A glutamate stands out on the helical face of DarP, a ribosomal maturation protein from Pseudomonadota, because the 69-residue minibinder examined here reaches it with both of its helices. Around it lie small hydrophobic residues mixed with charges of either sign.

The target sequence is: MKPDKTENTEHGIEPVSKTKRKAEADALQAIGVTLTELPRDKLNKLDLPEALLDAVNEAKRITSNGALRRQMQYIGRLMRDIDTDPIVEQLQRWEGSHTEENARFHRLEQWRNRLIEDESALSEFISEFPNTEAQQVRNLIRNARREHAAGKPPKSSRELFKLLRSITEAPPPGTELSAD

The starting binder is: MSLIDFGIEYLRELLRKYERRMRELRRRIEESGGGDPRLEREFEIVFSVYKFIRRNLRALERRRRRRRR

Computed backbone of the complex, before any changes:
């Protein structure tokens, strides 16, 4: 089935094409908002059509919420007639470096939780990070368990996270080439 | 209101719209007993865009957090 505007809802059946058009329009709104928050040097790298670039730059100068909402809608309309896939791909590439930071943060939280809950986790951590000062980590684990059992604020758990981050902190990833 | 605060709230409004739409679609799917391909296709489209808007919102929230530090 290929629902589109020419194969309209005869007899009251809502076509999937209407849902898709609304969803695409709302995705364009999200792209537009993201564009207005880019620094100008990045915005210029996207090679936007002049009308769109001008509209995005104008949004940066608007201070009224009502006018800004109207400007966001206008930006969304301008994007209907362009191929936004390259824009989305570039935005995702820039965001990918932040995603790696978030993944590392999540791994650190998983390590901290495992270290507190699982007696075998410390030896596994040291095998992966051999420069670990094991006694220091053991003390924080013990204190974090005690604080949790007593219902106290998790001071040692937070300090453990900071220590794990310093142990596992890697050089900036922008210059690293991984061998498989 | 700063531009980033406006942008975050604008995307939050869109997400609330999509959360309501997904809730209604889940209700309709349950009423049909499941397996209605049109309702399932509609849910897939709505959910895909919801995830996209949420990703954009989270990126703005991270930018705001960095600027406040």
């Amino acid at each position: 089935m290929k629902p589109d505007k020419t194969e309209n809802t005869e007899h009251g059946i809502e076509p999937v094409s209407k849902t898709k058009r609304k969803a695409e329009a709302d995705a364009l709104q999200a792209i537009g908002v993201t564009l207005t928050e880019l620094p100008r040097d990045k915005l210029n790298k996207l090679d936007l059509p002049e009308a769109l670039l001008d509209a995005v730059n104008e949004a940066k100068r608007i201070t009224s919420n009502g006018a800004l909402r109207r400007q966001m809608q206008y930006i969304g309309r301008l994007m209907r007639d362009i191929d936004t896939d390259p824009i989305v791909e570039q935005l995702q590439r820039w965001e990918g470096s932040h995603t790696e930071e978030n993944a590392r943060f999540h791994r650190l939280e998983q390590w901290r939780n495992r270290l507190i809950e699982d007696e075998s986790a410390l030896s596994e951590f040291i095998s992966e990070f051999p420069n670990t000062e094991a006694q220091q980590v053991r003390n924080l684990i013990r204190n974090a368990r005690r604080e949790h059992a007593a219902g106290k604020p998790p001071k040692s758990s937070r300090e453990l996270f900071k220590l794990l981050r310093s142990i596992t902190e890697a050089p900036p990833p922008g210059t690293e080439l991984s061998a498989d | 209101m700063s531009l980033i605060d406006f942008g975050i709230e604008y995307l939050r409004e869109l997400l609330r719209k999509y959360e309501r739409r997904m809730r209604e679609l889940r209700r309709r799917i349950e009423e049909s007993g499941g397996g209605d391909p049109r309702l399932e296709r509609e849910f897939e489209i709505v959910f895909s865009v919801y995830k996209f808007i949420r990703r954009n919102l989270r990126a703005l929230e991270r930018r705001r957090r960095r600027r406040r530090r």

All structures here are computed, and every judgement of binding is a prediction from them rather than a measurement. The glutamate is target E37. Each variant is built on, and compared with, the best design so far, called the parent.

The first variant combines G7→S, L14→M and R63→K, at binder positions that only graze target V33, D26/Q29 and E37/L38, respectively. It ranks worse. S7 and K63 both hydrogen-bond to target E37 and M14 packs against target D26 and Q29, but binder Y10 loses its hydrogen bond to Q29. The new bonds may not repay that loss.

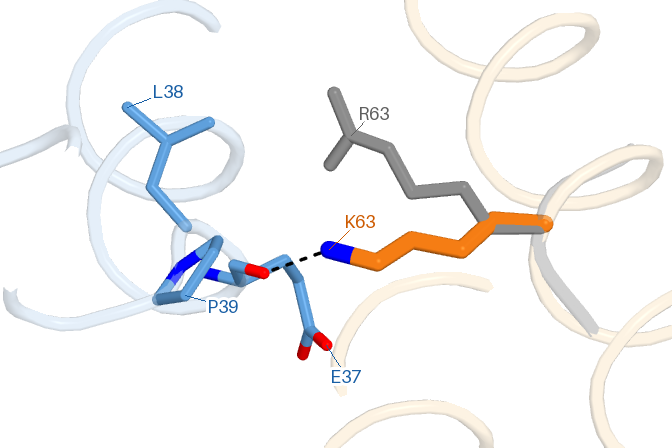
R63→K beside target E37, L38 and P39, with the old binder overlaid on the new pose; in close-ups the old side chain is gray, the new one orange and target residues blue. Dashes in these pictures mark polar contacts in a single prediction; the description keeps to bonds found in a majority of the models.

Next, F6→K replaces a ring lying against target N65, L68, R69 and M72, while I29→M changes a residue with no steady target contact. The pair is predicted to be very damaging, and no reliable pose emerges. A positive charge probably suits neither the hydrophobic L68 and M72 nor the neighbouring arginine.

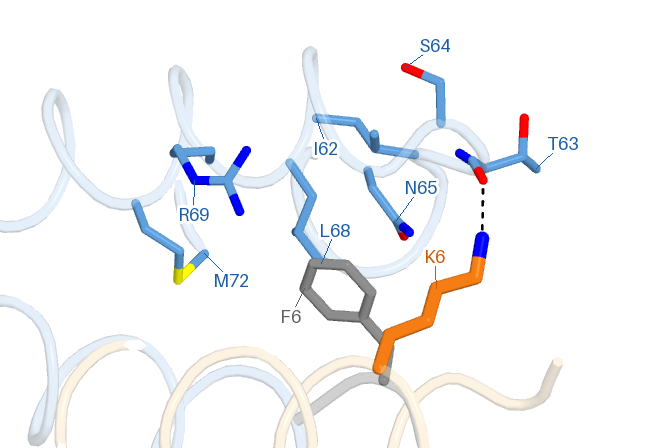
F6→K with target N65, L68, R69 and M72.

F6→M alters the same ring, together with I45→K and N56→Q. Binder I45 rests on target T19, and N56 touches target A30 and hydrogen-bonds to T34. The modelled interaction gets much weaker, with no dependable placement. Methionine is hydrophobic but lacks a flat face, though either companion mutation could be responsible.

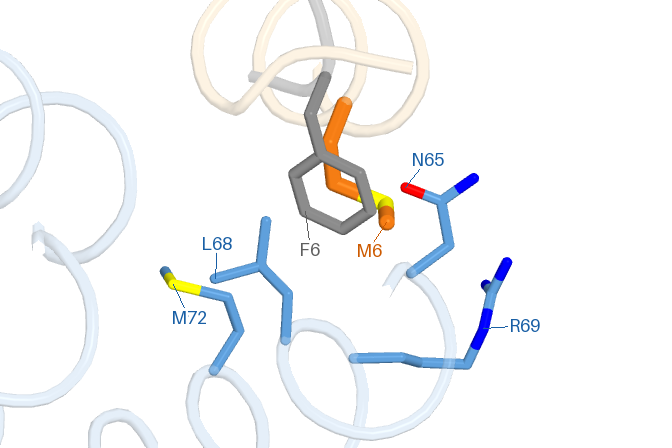
F6→M among target N65, L68, R69 and M72.

L11→F enlarges a residue seated on target A30 and V33, and R63→M removes a charge at the fringe of target E37 and L38. This variant ranks far worse. F11 keeps the same partners and M63 packs on E37, but the binder shifts: Y10 loses target Q29 and R69, and F6 loses target N65. The larger ring may push the first helix out of position.

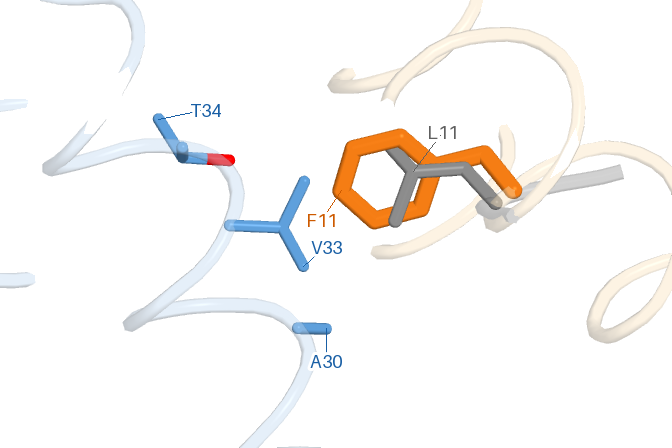
L11→F at target A30, V33 and T34, with the old binder overlaid on the new pose.

E13→Q neutralises the binder's salt-bridge partner for target R69, while R66→K changes a residue that brushes target H98. Together they are predicted to impair binding. Q13 holds no steady contact, K66 remains peripheral, and binder I45 leaves target T19. The lost charge pair is the likeliest cause.

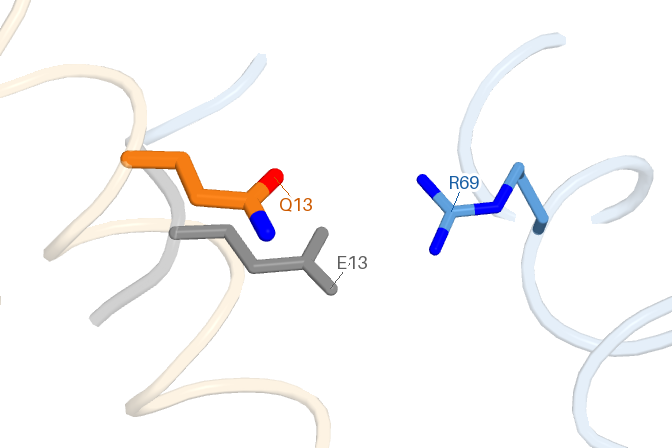
E13→Q near target R69.

I4→L changes a residue that contacts target E37 through both packing and a backbone hydrogen bond. It comes with N56→H, at the position facing target A30 and T34. The result is predicted to be advantageous, and both mutations enter the parent. L4 preserves the old contacts, while H56 keeps the bond to T34 and packs across target A30, I31 and T34. Binder V49 and I53 also gain packing, although binder R67 loses its salt bridge to E37. Histidine plausibly helps by adding a flat surface while retaining a polar atom, but its effect is not isolated.

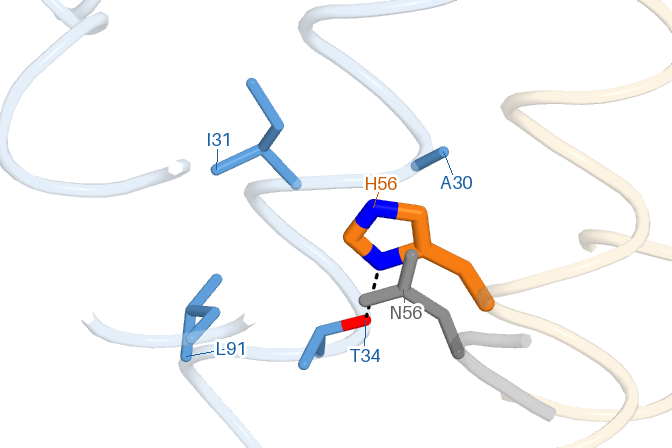
N56→H with target A30, I31, T34 and L91.

On this parent, F6→I changes the ring beside target L68 and M72, I45→A trims the side chain on target T19 and K20, and R67→P replaces a residue grazing target E37. The combination is predicted to be severely harmful and yields no credible pose. Both smaller side chains offer less packing surface, and proline may disturb the end of the helix.

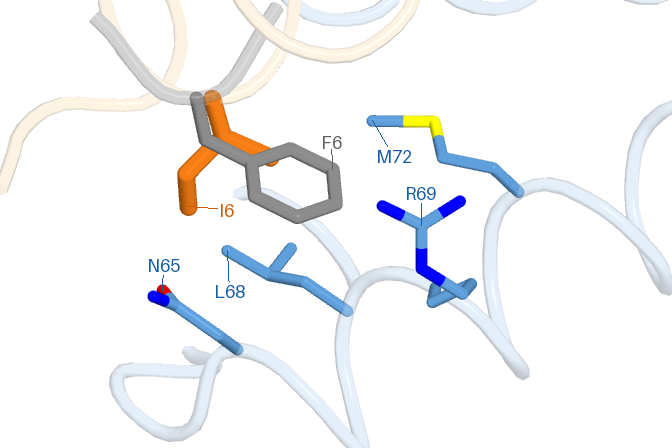
F6→I overlaid on the parent's pose, with target N65, L68, R69 and M72.

Y18→F removes the hydroxyl that bonds to target D26, R62→N removes the partner of target E95, and E31→D lies away from the interface. The modelled interaction weakens. F18 packs on target A23 and D26 without a hydrogen bond, N62 makes no steady contact, and binder I45 loses target T19. Leaving both acids without these polar partners probably costs more than the packing returns.

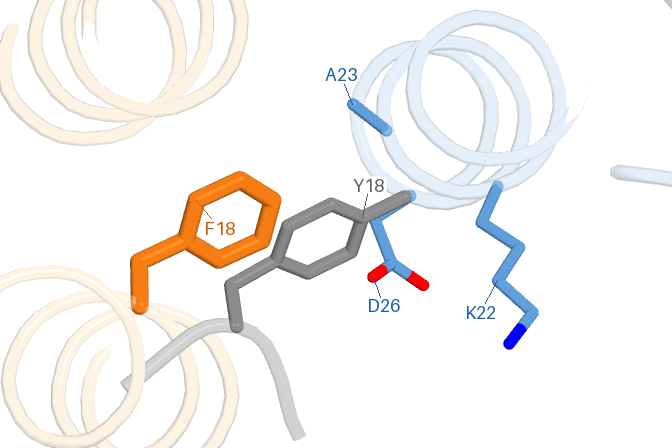
Y18→F beside target K22, A23 and D26.

The next variant carries F6→Q at the target L68/M72 patch, H56→R over target A30, I31 and T34, and A59→R at the edge of target E95. It ranks far below the parent. Q6 hydrogen-bonds to N65 and touches L68 but gives up R69 and M72. R56 forms a salt bridge with E95 while abandoning A30, I31 and the bond to T34, and R59 approaches the like charge of target K42. New polar bonds appear to be a poor exchange for ring packing.

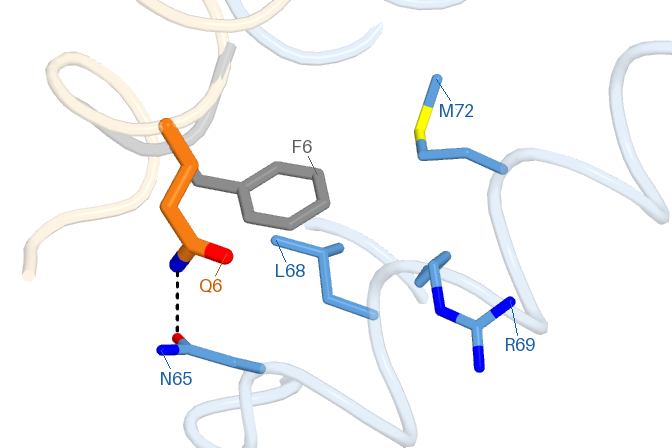
F6→Q with target N65, L68, R69 and M72.

I45→Q, H56→D and R62→A alter the contacts with target T19/K20, A30/I31/T34 and E95, respectively. They are predicted to impair binding greatly, and the binder finds no settled position. Aspartate would bring a charge onto a largely nonpolar patch, although the other two mutations may contribute as much.

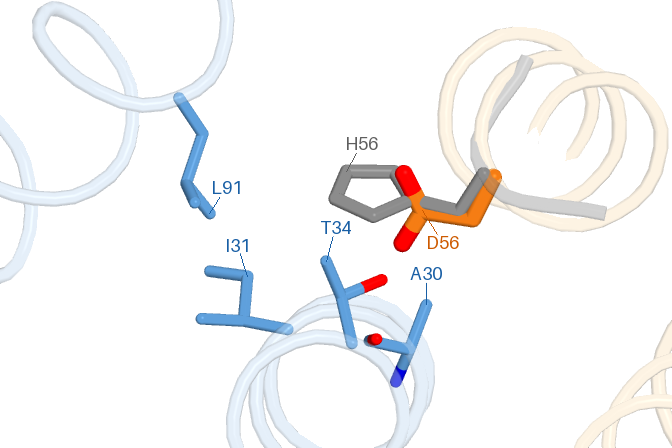
H56→D overlaid on the parent's pose, with target A30, I31, T34 and L91.

L14→M returns at the margin of target D26 and Q29, now with Y18→K at the residue hydrogen-bonded to D26 and R69→Q in the binder's non-contacting tail. The modelled interaction gets stronger, so all three are carried forward. M14 packs on D26, and K18 forms a salt bridge with it despite the nearby target K22. Binder K17 loses its own bridge to D26, and binder I53 loses packing. Together with Y18→F, this suggests that position 18 benefits from a polar partner for the acid. L14→M also appeared in a variant that ranked worse, so its contribution is unclear.

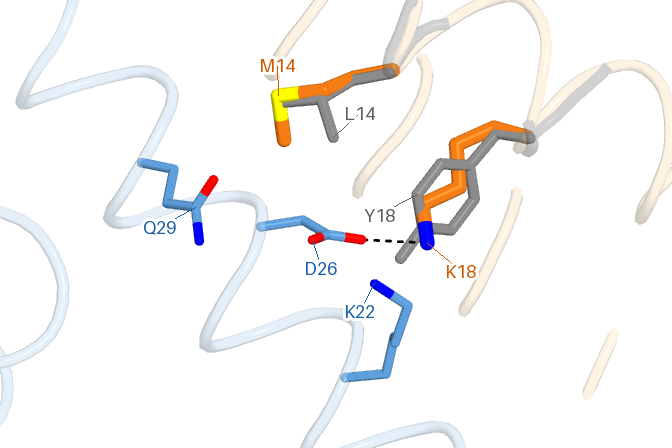
Y18→K and L14→M with target K22, D26 and Q29, the old binder overlaid on the new pose.

L3→E puts an acid in place of a leucine lying among target T36, E37, K60 and L68. Alongside it are L11→F, on target A30 and V33, and V49→I, on target A23 and A27. This set is predicted to be highly damaging, leaving no trustworthy pose. Repulsion from E37 and crowding against the alanines are both plausible.

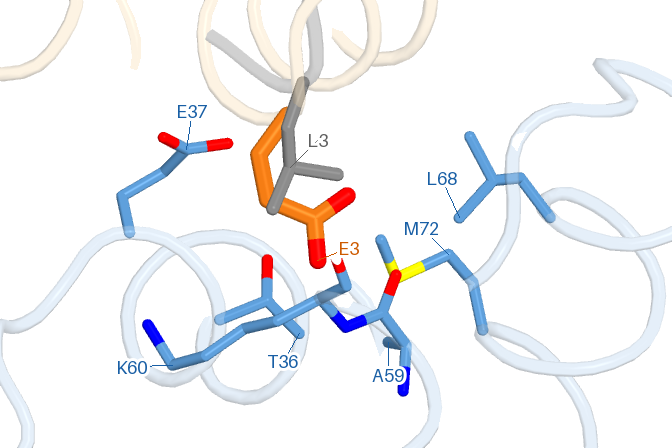
L3→E overlaid on the parent's pose, with target T36, E37, K60 and L68.

I45→Y and L60→F introduce rings where aliphatic residues meet target T19/K20 and E37. The variant ranks much worse. F60 spreads over target V33, T34 and E37, but Y45 only skims target T19 and A23. The binder moves, breaking the hydrogen bonds from its L4 to E37 and its E42 to T19. Added bulk may prevent the two ends of the interface from seating together.

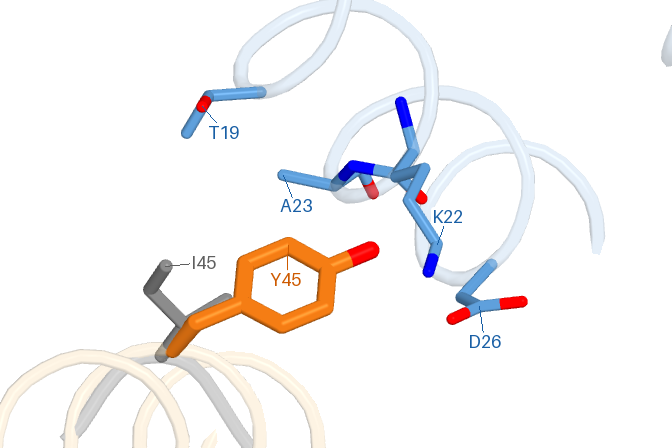
I45→Y near target T19, K22, A23 and D26, with the old binder overlaid on the new pose.

I45→F again changes the residue on target T19 and K20, accompanied by R54→E, which has no steady contact, and A59→N, on target E95. Here the modelled interaction becomes far weaker. N59 stays on E95, but F45 trades T19 for target A23, and the pose shifts, separating binder V49 from target A27. A ring may fit less well than isoleucine here, even though binder M14 and I53 gain contacts.

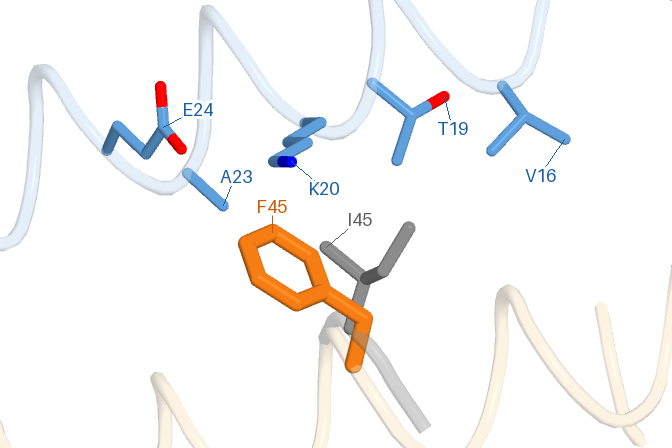
I45→F with target V16, T19, K20 and A23.

L39→M changes a residue without a steady partner, and R62→S shortens one that now only brushes target E95 and N102. The pair is predicted to be harmful. M39 reaches target I13, S62 loses touch with the target, and binder E42 loses its hydrogen bond to target T19. These contacts explain little, though R62 may offer longer-range attraction to E95.

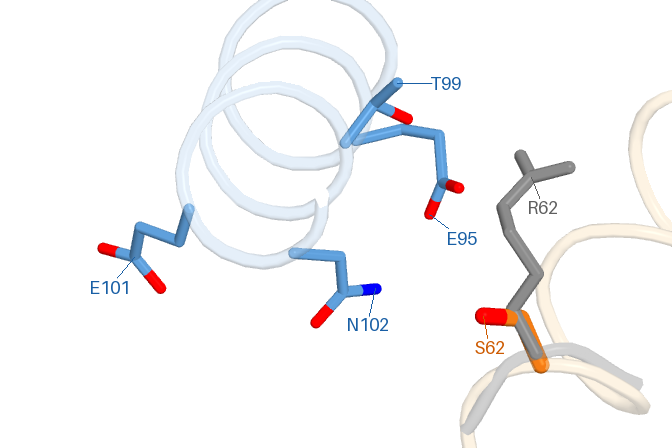
R62→S near target E95, T99, E101 and N102.

L3→K and I45→E place charges at the residues contacting target T36/E37/K60/L68 and T19/K20. The design ranks far worse. K3 hydrogen-bonds to the backbone of target A59, K60 and I62 but leaves E37, while E45 makes only glancing contact and the pose shifts. Hydrophobic packing seems more valuable here than the new polar contacts.

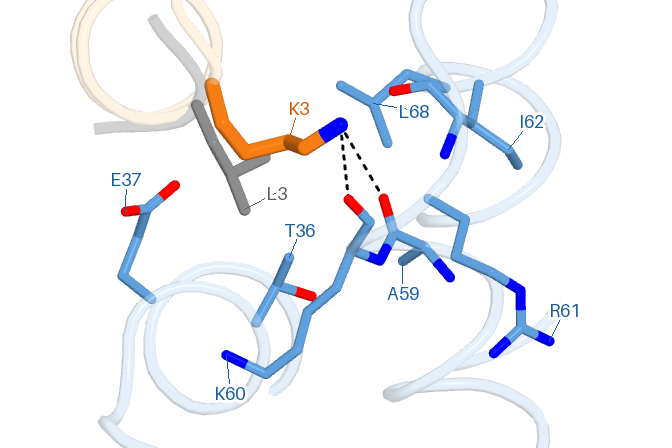
L3→K with target T36, E37, A59, K60, I62 and L68.

L11→A shrinks the residue on target A30 and V33, and E24→D changes one outside the interface. Predicted binding is badly impaired, with no convincing pose. Alanine probably leaves a gap; considered with the phenylalanine variants, this suggests that position 11 needs an intermediate size.

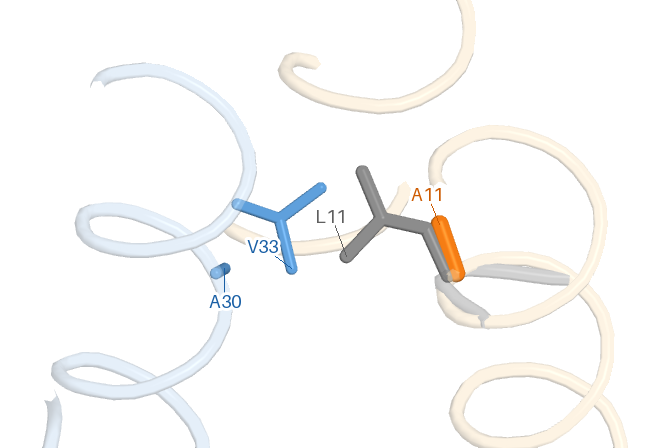
L11→A overlaid on the parent's pose, with target A30 and V33.

The best design therefore carries I4→L, L14→M, Y18→K, N56→H and R69→Q. It ranks far better than the start, and its interface is predicted with confidence.

Its sequence is: MSLLDFGIEYLREMLRKKERRMRELRRRIEESGGGDPRLEREFEIVFSVYKFIRRHLRALERRRRRRRQ

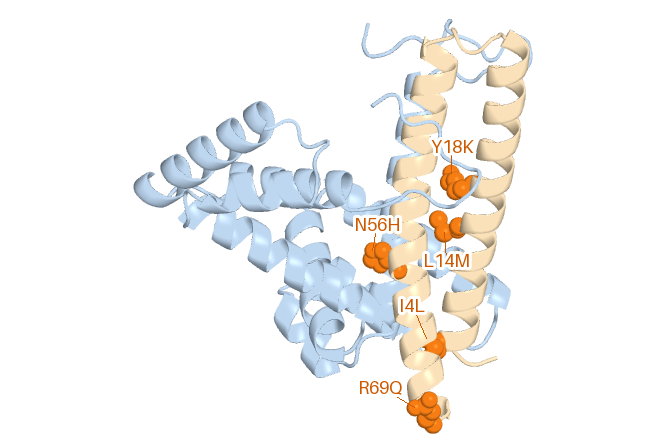
The final complex, with the target pale blue, the binder pale orange and side chains that differ from the start as orange spheres.

The predictions favor a binder with closely fitted hydrophobic side chains along both helices. On the first, these are L3 beside target T36 and L68, an aromatic F6 against target L68 and M72, and a medium-sized L11 on target A30 and V33. On the second, they are I45 on target T19 and K20, and the untested F52 on target A27, I31 and V88. Position 56 does best with histidine, which both packs and hydrogen-bonds at target T34.

The favored designs also supply polar partners around this packing: binder Y10 for target Q29, E13 for R69, K18 for D26, E42 for T19, the backbone of position 4 for E37, and arginines near E95. Because mutations always come in groups, these preferences remain inferences. The predictions argue against charges at binder positions 3, 6, 45 and 56, against much larger or smaller residues at 11 and 45, and against gaining a polar bond at the expense of established packing.